# Designing a minibinder against Leishmaniinae 5'-nucleotidase

The target is a 5'-nucleotidase from Leishmaniinae.

Target sequence: MLPASLSPIPHASGFAVAHTRTPIMGSLFLLIDIDNTLYEYSETGFHHEMHDRIFAFAQQKVGLTAEQAECLSRKYWLNYGLSLYGYVKEYNVDAKEYSDFVHQCSYDKLHYNKPLIDMLLIMQYAPEAARGHDGPRSTNIDHLYYFTNANHSHARNVLDAQGLRPIFTRPRPVGLPVKENHPASEQAGAEDQVEWLGFSYEDQWQLTHPEIANKPMRQAYEAIYKAIEDQVAEDAALVATTTTAGSGSAFASSSASRNSDIAEEVKNKRARLRPENFVMVDDSLMNIDAPLELGWSAVWYAHDTQELPTDVKDNASAPLYAAAVASGRLQVIRNILELRAAVERIREVNSRSASS

Starting binder: KRKENDKLFVENNLELMKELLEEYKEDGQDDPEEAKGYYDFFKEIYDFLKKLYPDFMSDDIKDEMEDMIDFLEEQYEELKK

A model of the two together, with the target as the first chain:
Amino acid sequence: MLPASLSPIPHASGFAVAHTRTPIMGSLFLLIDIDNTLYEYSETGFHHEMHDRIFAFAQQKVGLTAEQAECLSRKYWLNYGLSLYGYVKEYNVDAKEYSDFVHQCSYDKLHYNKPLIDMLLIMQYAPEAARGHDGPRSTNIDHLYYFTNANHSHARNVLDAQGLRPIFTRPRPVGLPVKENHPASEQAGAEDQVEWLGFSYEDQWQLTHPEIANKPMRQAYEAIYKAIEDQVAEDAALVATTTTAGSGSAFASSSASRNSDIAEEVKNKRARLRPENFVMVDDSLMNIDAPLELGWSAVWYAHDTQELPTDVKDNASAPLYAAAVASGRLQVIRNILELRAAVERIREVNSRSASS
Amino acid sequence: KRKENDKLFVENNLELMKELLEEYKEDGQDDPEEAKGYYDFFKEIYDFLKKLYPDFMSDDIKDEMEDMIDFLEEQYEELKK
Repeated sequence: MLPASLSPIPHASGFAVAHTRTPIMGSLFLLIDIDNTLYEYSETGFHHEMHDRIFAFAQQKVGLTAEQAECLSRKYWLNYGLSLYGYVKEYNVDAKEYSDFVHQCSYDKLHYNKPLIDMLLIMQYAPEAARGHDGPRSTNIDHLYYFTNANHSHARNVLDAQGLRPIFTRPRPVGLPVKENHPASEQAGAEDQVEWLGFSYEDQWQLTHPEIANKPMRQAYEAIYKAIEDQVAEDAALVATTTTAGSGSAFASSSASRNSDIAEEVKNKRARLRPENFVMVDDSLMNIDAPLELGWSAVWYAHDTQELPTDVKDNASAPLYAAAVASGRLQVIRNILELRAAVERIREVNSRSASS
Repeated sequence: KRKENDKLFVENNLELMKELLEEYKEDGQDDPEEAKGYYDFFKEIYDFLKKLYPDFMSDDIKDEMEDMIDFLEEQYEELKK
């Protein structure tokens, strides 16, 4: 059991939504891969740049031959989902040094992505009733997080280059002091006013410490689930406190009773969050297995001519994918702009399950 | 580059709000809950942009957004009756 000090970093919650709207039942929590998902490798060539730098680091800093570097980097990626994991474990590589070297990408090839931004804004905020006139409106509020085995810097550079920063940040929660009396901190600007919503490899390793894990390892998903669950409860408590403060000021009266009511409301909202409220969005099927086994939903971004292996006899995951497709828990998209429709199909599946 | 993307994001939201307001006017005229939904959405965007992107929230942009928000509030109050 993790101590409270390992609760999710505030940037990992849907607090931006809680600041502008209260998290509500039926909301979905989307964990969205960055590389080859929020952009395509064909646009940037980043897979070549990063591959070459991994190769160079292994030769120059670890001292491997070219053949060893190729073999081990692929082996570690296949076994751990992240080549860095293998290099840390077997060669005591400094993770920051490796990651800083590998992610020296040119982000100039990425551009402001209005269609993607518009879709993600609509998913977070738009009234559904505006599209249909059949009765009482409902608001679908989806909480978005990036989820990557890249480091923080790469993730944020990709998001900034595409204009997605506002989608994956929120106002910093009350209570964290800024270094106000230092001239440099006063000039730091808006960076001290926001928190990022997402999970890099650093976040995943911190949440799973001391036995570090990152996707596709099950432990990473379990830790993220707990982290988001805790933040939903914390955000709900902030909303309840604001409402109570505005209505109550009776001296020495019922303060303990009022605090007890707030704690119960927070507990009730947290108790309602279920695995089916989580959606893993990724281009790699290796990252889809564990979420489906945990009862999450998933959206696979299939590139090129890839097909979901639902009936491949030598694929141990084929029955899992077949069942998930049949139930609607696994959706397949060919363009990231199909994401909203896929998420709505998942929401519909959740609605049918609740009514049974 | 980042400053330019921030400017584009604010302008993008103004354009999106205008497009959504036109959809409301075409389709939403008889349901106060739709007016409230659009109001809540526009208000949240506006408050978010004012807090985090104040350098790009010119007086003209603020006036346009506030006019749309005020219109939706009036729609809600009228239709609620």

All structures, and all effects of a change on binding, are computed rather than measured.

## Helix 2 near target Tyr125 and Pro171

Round 1 makes E44G+K51E in the binder's second helix, and the result is predicted to bind better. Glu44 only grazes target Tyr125, and Gly44 has no stable contact. Position 51 trades a glancing contact with target Pro171 for one with target Gly14. The binder shifts, bringing its Phe48 against target His19 and losing the hydrogen bond from its Asn12 to target Asp118. These contacts do not clearly explain the gain. Both changes are carried forward.

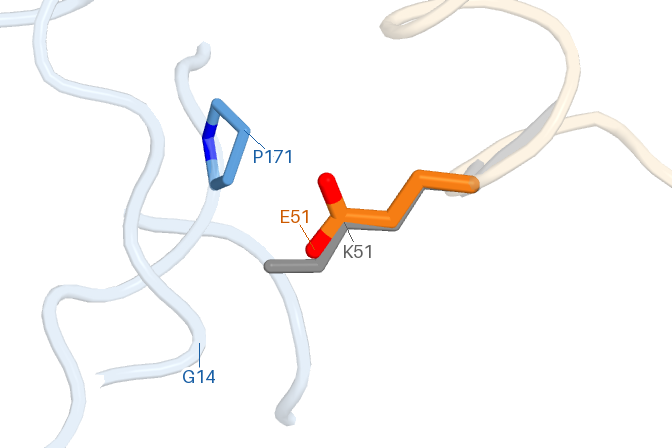
K51E near target Gly14 and Pro171, with the old binder laid onto the new pose, the old side chain gray, the new one orange and target residues blue. Throughout, dashed lines are the polar contacts of just the one model drawn; some don't hold up in repeat predictions, and the text doesn't count them.

## The hydrophobic contacts of both helices

Round 2 tries F9L+Y53F, and the predicted effect is strongly negative. Binder Phe9, in helix 1, lies against target Ile117, Leu121 and Pro166, and binder Tyr53, in the loop after helix 2, also meets Pro166. The variant cannot be placed reliably on the target. Leucine may cover this nonpolar patch less well than a ring, though losing the Tyr53 hydroxyl could also matter. The changes are dropped.

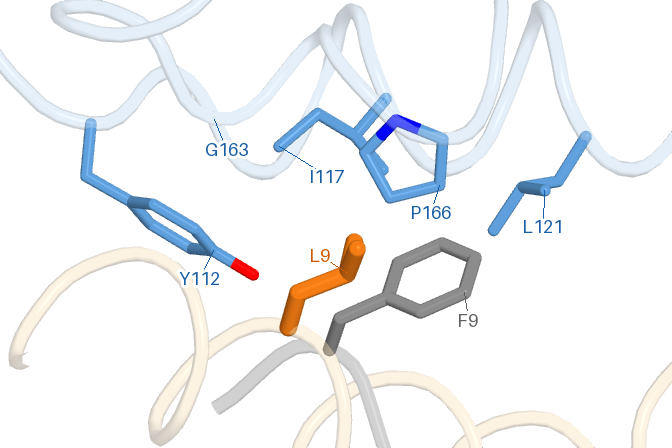
F9L with target Tyr112, Ile117, Leu121, Gly163 and Pro166.

In round 3, L8I+Y46D+L52A gives a large predicted loss. Binder Leu8 rests on target Tyr112 and binder Leu52 on target Pro171 and Val194, while Tyr46 in helix 2 has no lasting partner. The variant's binding position is again uncertain. Alanine may be too short to replace Leu52, but the other changes could weaken their helices. The round 1 design remains the best so far.

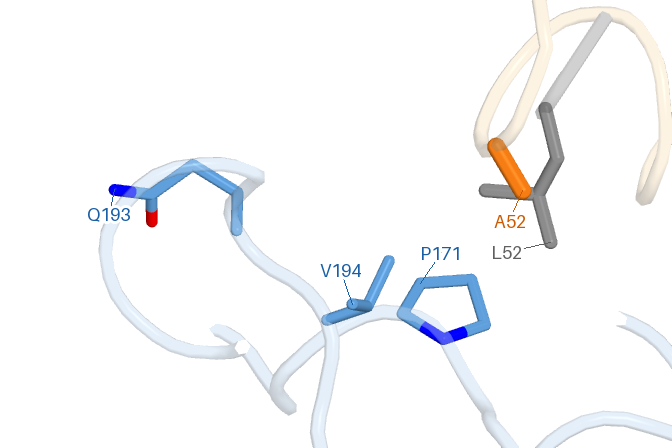
L52A with target Pro171, Gln193 and Val194.

## The binder's N-terminus and the Tyr125 patch

Round 4 makes K1R+N13S+F41L, and predicted binding is greatly improved. At the binder's N-terminus, Lys1 only skims target Asp108 and Leu110, whereas Arg1 lies on target Ala161 and hydrogen-bonds to the backbones of Leu110 and Ala161. Ser13 in helix 1 brushes target Leu121, as Asn13 does, and Leu41 in helix 2 keeps the contact Phe41 has with target Tyr125.

The binder also resettles. Its Asp6 forms a salt bridge with target Arg165, its Leu20 meets target Ile122 and its Ile45 meets Tyr125, while its Phe48 leaves target His19. The added packing may explain the gain, but no single change can be credited. All three are kept.

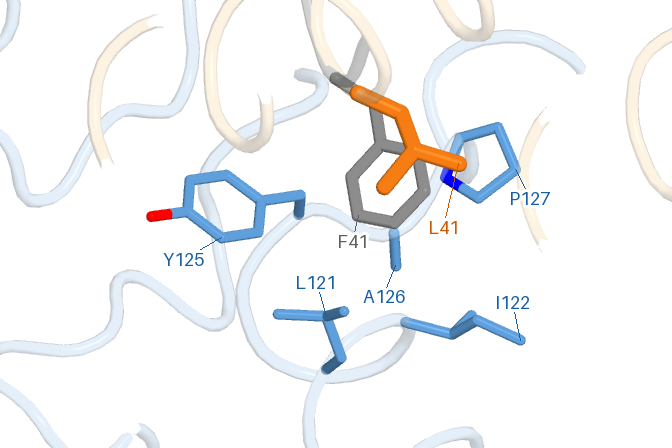
F41L with target Leu121, Ile122, Tyr125, Ala126 and Pro127.

Round 5, L41M alone, is predicted to be beneficial. Where binder Leu41 packs against only target Tyr125, Met41 also reaches target Ala126, and the pose adjusts. A longer, unbranched hydrophobic side chain probably follows this surface more closely. This becomes the best design so far.

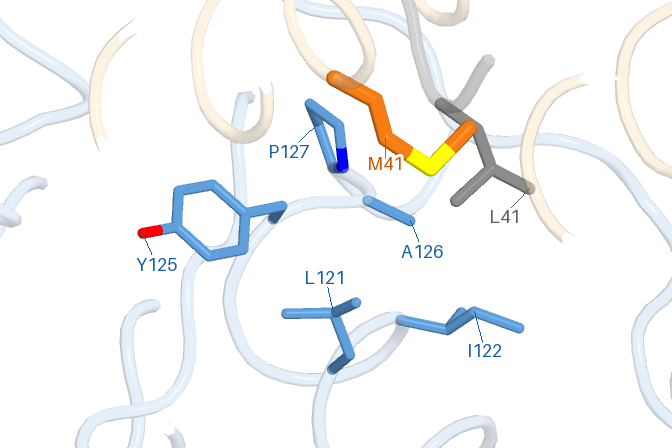
L41M with target Leu121, Ile122, Tyr125, Ala126 and Pro127.

## The binder's N-terminus and the length of helix 2

Round 6 tries E34R, and predicted binding is essentially unchanged. Neither residue at this site early in helix 2 holds a contact with the target, which probably explains why the charge can be reversed. The change is not kept.

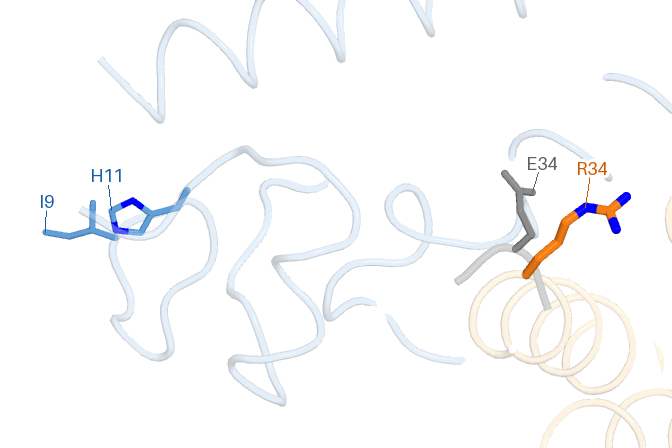
E34R with target Ile9 and His11.

In round 7, R1M is predicted to be neutral. Binder Met1 still lies on target Ala161 but lacks arginine's hydrogen bonds to the target backbone. Salt bridges from binder Arg2 to target Asp160 and from binder Asp6 to target Arg165 also disappear as the pose moves. These polar links therefore seem to add little, perhaps because water competes for them. Arg1 stays.

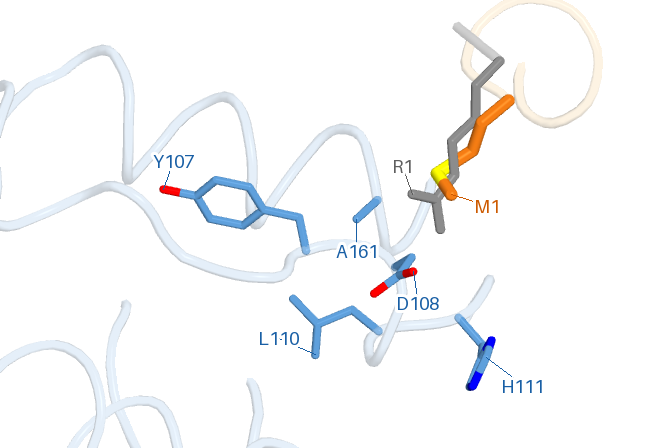
R1M with target Asp108, Leu110, His111 and Ala161.

Round 8 combines E33D+P54G, with no appreciable predicted effect. Binder position 33, in helix 2, and position 54, in the following loop, have no stable target contact before or after. A shorter acid and a more flexible loop appear to be tolerated, but neither is adopted.

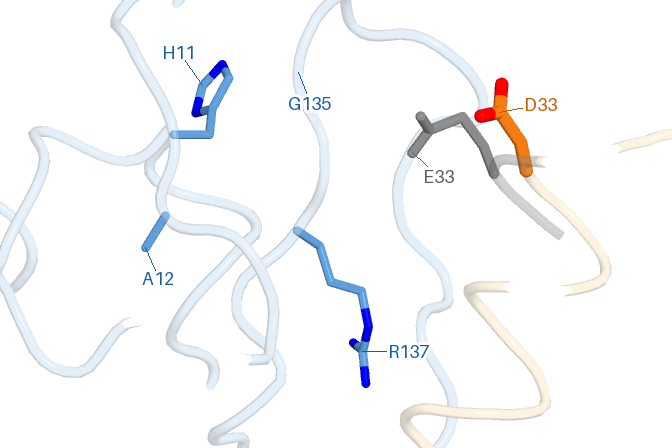
E33D with target His11, Ala12, Gly135 and Arg137.

With R2Y+E51K, round 9 is predicted to bind about as well as the best design so far. Binder Arg2 pairs with target Asp160 but also lies against the like-charged target Arg165. Tyr2 rests on target Asp160 and Ala161, giving up an attraction and a repulsion that may roughly cancel. In helix 2, Lys51 meets target Pro171 just as Glu51 does, and Leu52 gains contact with target Gln193. Neither change is carried forward.

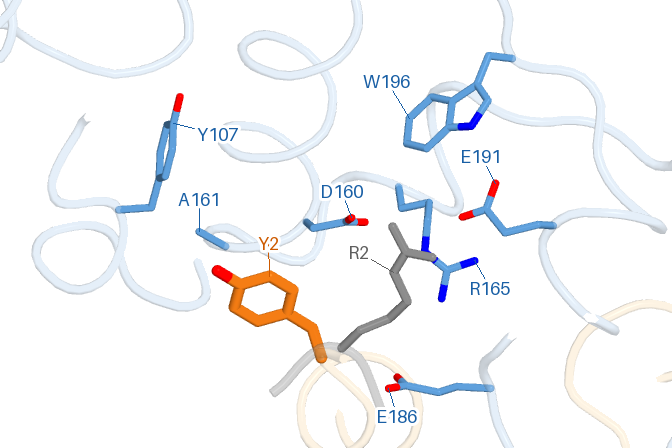
R2Y with target Asp160, Ala161, Arg165 and Glu191.

Round 10, R1Q+L20Q+I45L, leaves predicted binding about the same. Binder Gln1 loses its hold on the target, while Gln20 in helix 1 keeps leucine's contact with target Ile122. In helix 2, Ile45 touches target Leu121 and Tyr125, and Leu45 only Tyr125. These sites seem to allow some variation in polarity and shape. The changes are set aside.

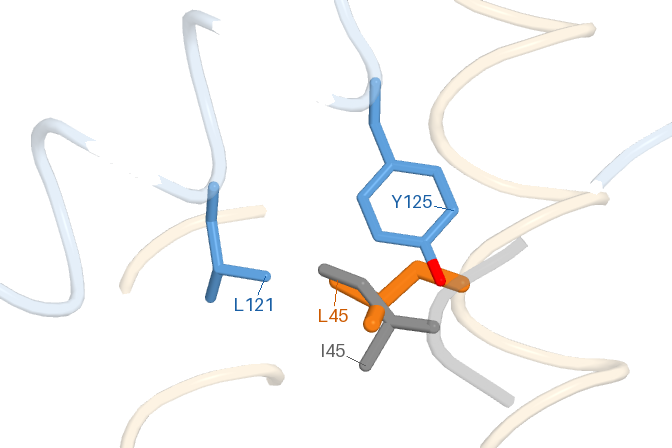
I45L with target Leu121 and Tyr125.

Round 11 tries E34Y+E51Q, and the predicted effect is neutral. Unlike Glu34, binder Tyr34 reaches target Ala130, to no evident benefit. Binder Gln51 stays on target Pro171. Glutamate, lysine and glutamine all make that contact, suggesting that it relies on their methylene groups rather than on charge. The round 5 design is retained.

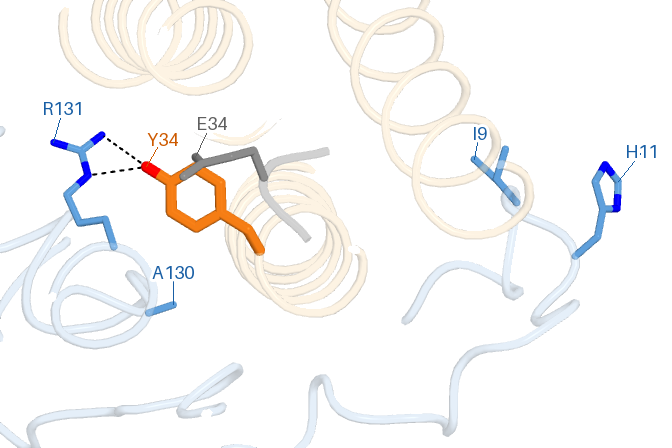
E34Y with target Ile9, His11, Ala130 and Arg131.

## Helix 1 near target Tyr112 and Pro166

In round 12, F9H+S13D+E34V is predicted to bind worse. Binder His9 keeps the backbone hydrogen bond with target Tyr112 and the contact with target Pro166, but loses Phe9's packing against target Ile117 and Leu121. Replacing Ser13 with aspartate puts a negative charge near target Asp118. Binder Val34 only grazes target Ala130, and binder Asp6 loses its salt bridge. A polar ring on a nonpolar patch and the charge repulsion are both plausible causes. The changes are discarded.

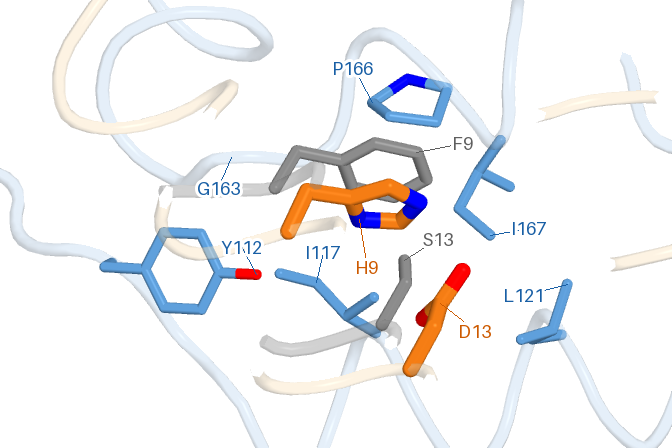
F9H+S13D with target Tyr112, Ile117, Leu121 and Pro166.

Round 13 makes F9I+K36N, which is predicted to be strongly deleterious. No dependable model of the complex results. Since Lys36 in helix 2 has no stable target contact, suspicion falls on removing Phe9 from target Ile117, Leu121 and Pro166. Designs with leucine, histidine or isoleucine here all fare worse, suggesting a need for a large, flat, nonpolar side chain, although none tests position 9 alone. Neither change is kept.

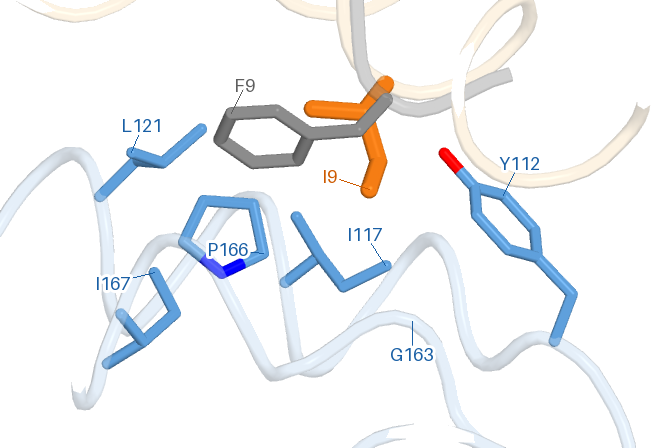
F9I with target Tyr112, Ile117, Leu121 and Pro166.

Round 14 tries N5Q, and predicted binding is sharply reduced. Binder Asn5 fits against target Tyr112 and Gly163 and hydrogen-bonds to the backbone of target Asp160. Gln5 keeps the hydrogen bond and the Tyr112 contact, but leaves Gly163 as the binder shifts. The amide is the same, so the extra methylene is probably too long for this close fit. Asn5 stays.

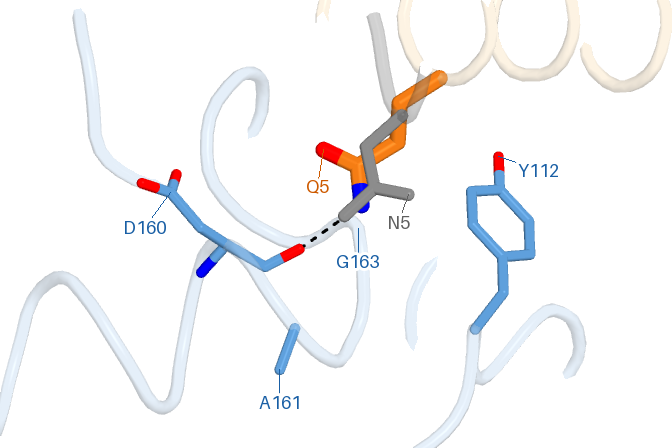
N5Q with target Tyr112, Asp160, Ala161 and Gly163.

## Around target Arg137, Arg165 and Val194

Round 15, E34D+D55E, brings neither a predicted gain nor a loss. Both changes preserve charge at binder sites with no stable contact. Afterwards Asp34 just brushes target Arg137, and Glu55 in the loop remains free. They are not adopted.

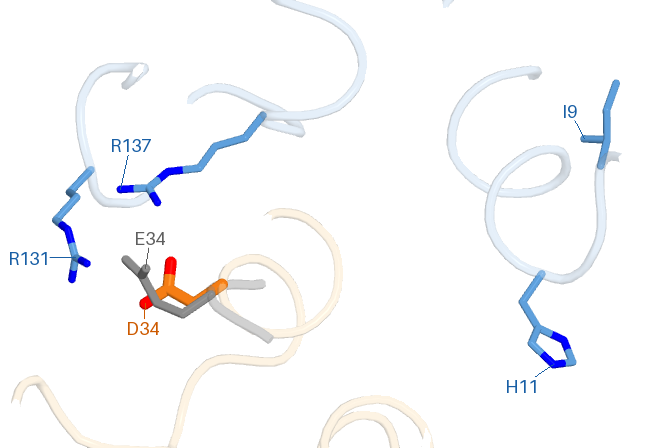
E34D with target Ile9, His11, Arg131 and Arg137.

In round 16, D6L is predicted to be neutral. This helix 1 position exchanges its salt bridge with target Arg165 for packing on target Pro166. In the adjusted pose, binder Asn5 gains a hydrogen bond to the backbone of target Ala161, Phe9 reaches target Ile167 and Met41 reaches target Ile122. The new contacts may simply offset the lost charge pair. Asp6 is retained.

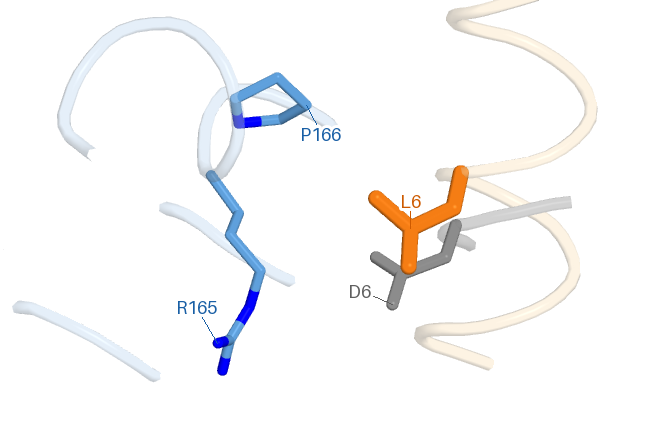
D6L with target Arg165 and Pro166.

Round 17 makes E19R+L52Y, and the predicted effect is negative. Binder Tyr52 keeps leucine's contact with target Pro171 but loses target Val194, and binder Glu51 comes off Pro171. In helix 1, Glu19 has no stable partner, whereas Arg19 pairs with target Asp118 while approaching the like-charged target Lys114. Binder Glu15 does the reverse, pairing with Lys114 close to Asp118. Either the bulkier ring or these mixed charges could be responsible, and both changes are dropped.

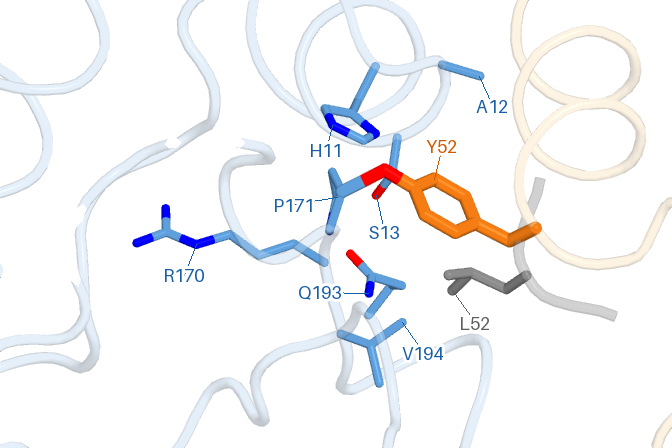
L52Y with target Arg170, Pro171, Gln193 and Val194.

## The whole interface

The best design overall is that of round 5, which carries K1R+N13S+F41M+E44G+K51E. It is predicted to bind far better than the starting binder, and its interface is modelled with confidence.

Final binder: RRKENDKLFVENSLELMKELLEEYKEDGQDDPEEAKGYYDMFKGIYDFLKELYPDFMSDDIKDEMEDMIDFLEEQYEELKK

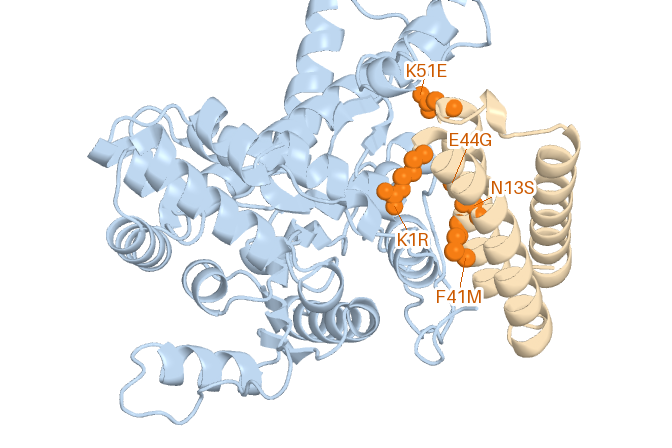
The final complex, with the target pale blue, the binder pale orange and the side chains that differ from the start as orange spheres.

On binder helix 1, the predictions favor the short amide of Asn5 against target Tyr112 and Gly163 and, by inference from combined changes, the nonpolar ring of Phe9 on target Ile117, Leu121 and Pro166. On helix 2, they favor flexible, hydrophobic methionine over leucine at position 41, against target Tyr125 and Ala126. They also appear to favor a medium-sized aliphatic residue at 52, where leucine spans target Pro171 and Val194.

Binder positions 1, 2, 6, 20, 33, 34, 45, 51, 54 and 55 accept the substitutions tried on the best design, and extra contacts there bring no predicted gain. The predictions argue against lengthening Asn5 and, less directly, against replacing Phe9, shrinking or enlarging Leu52, or placing an acid at position 13 near target Asp118.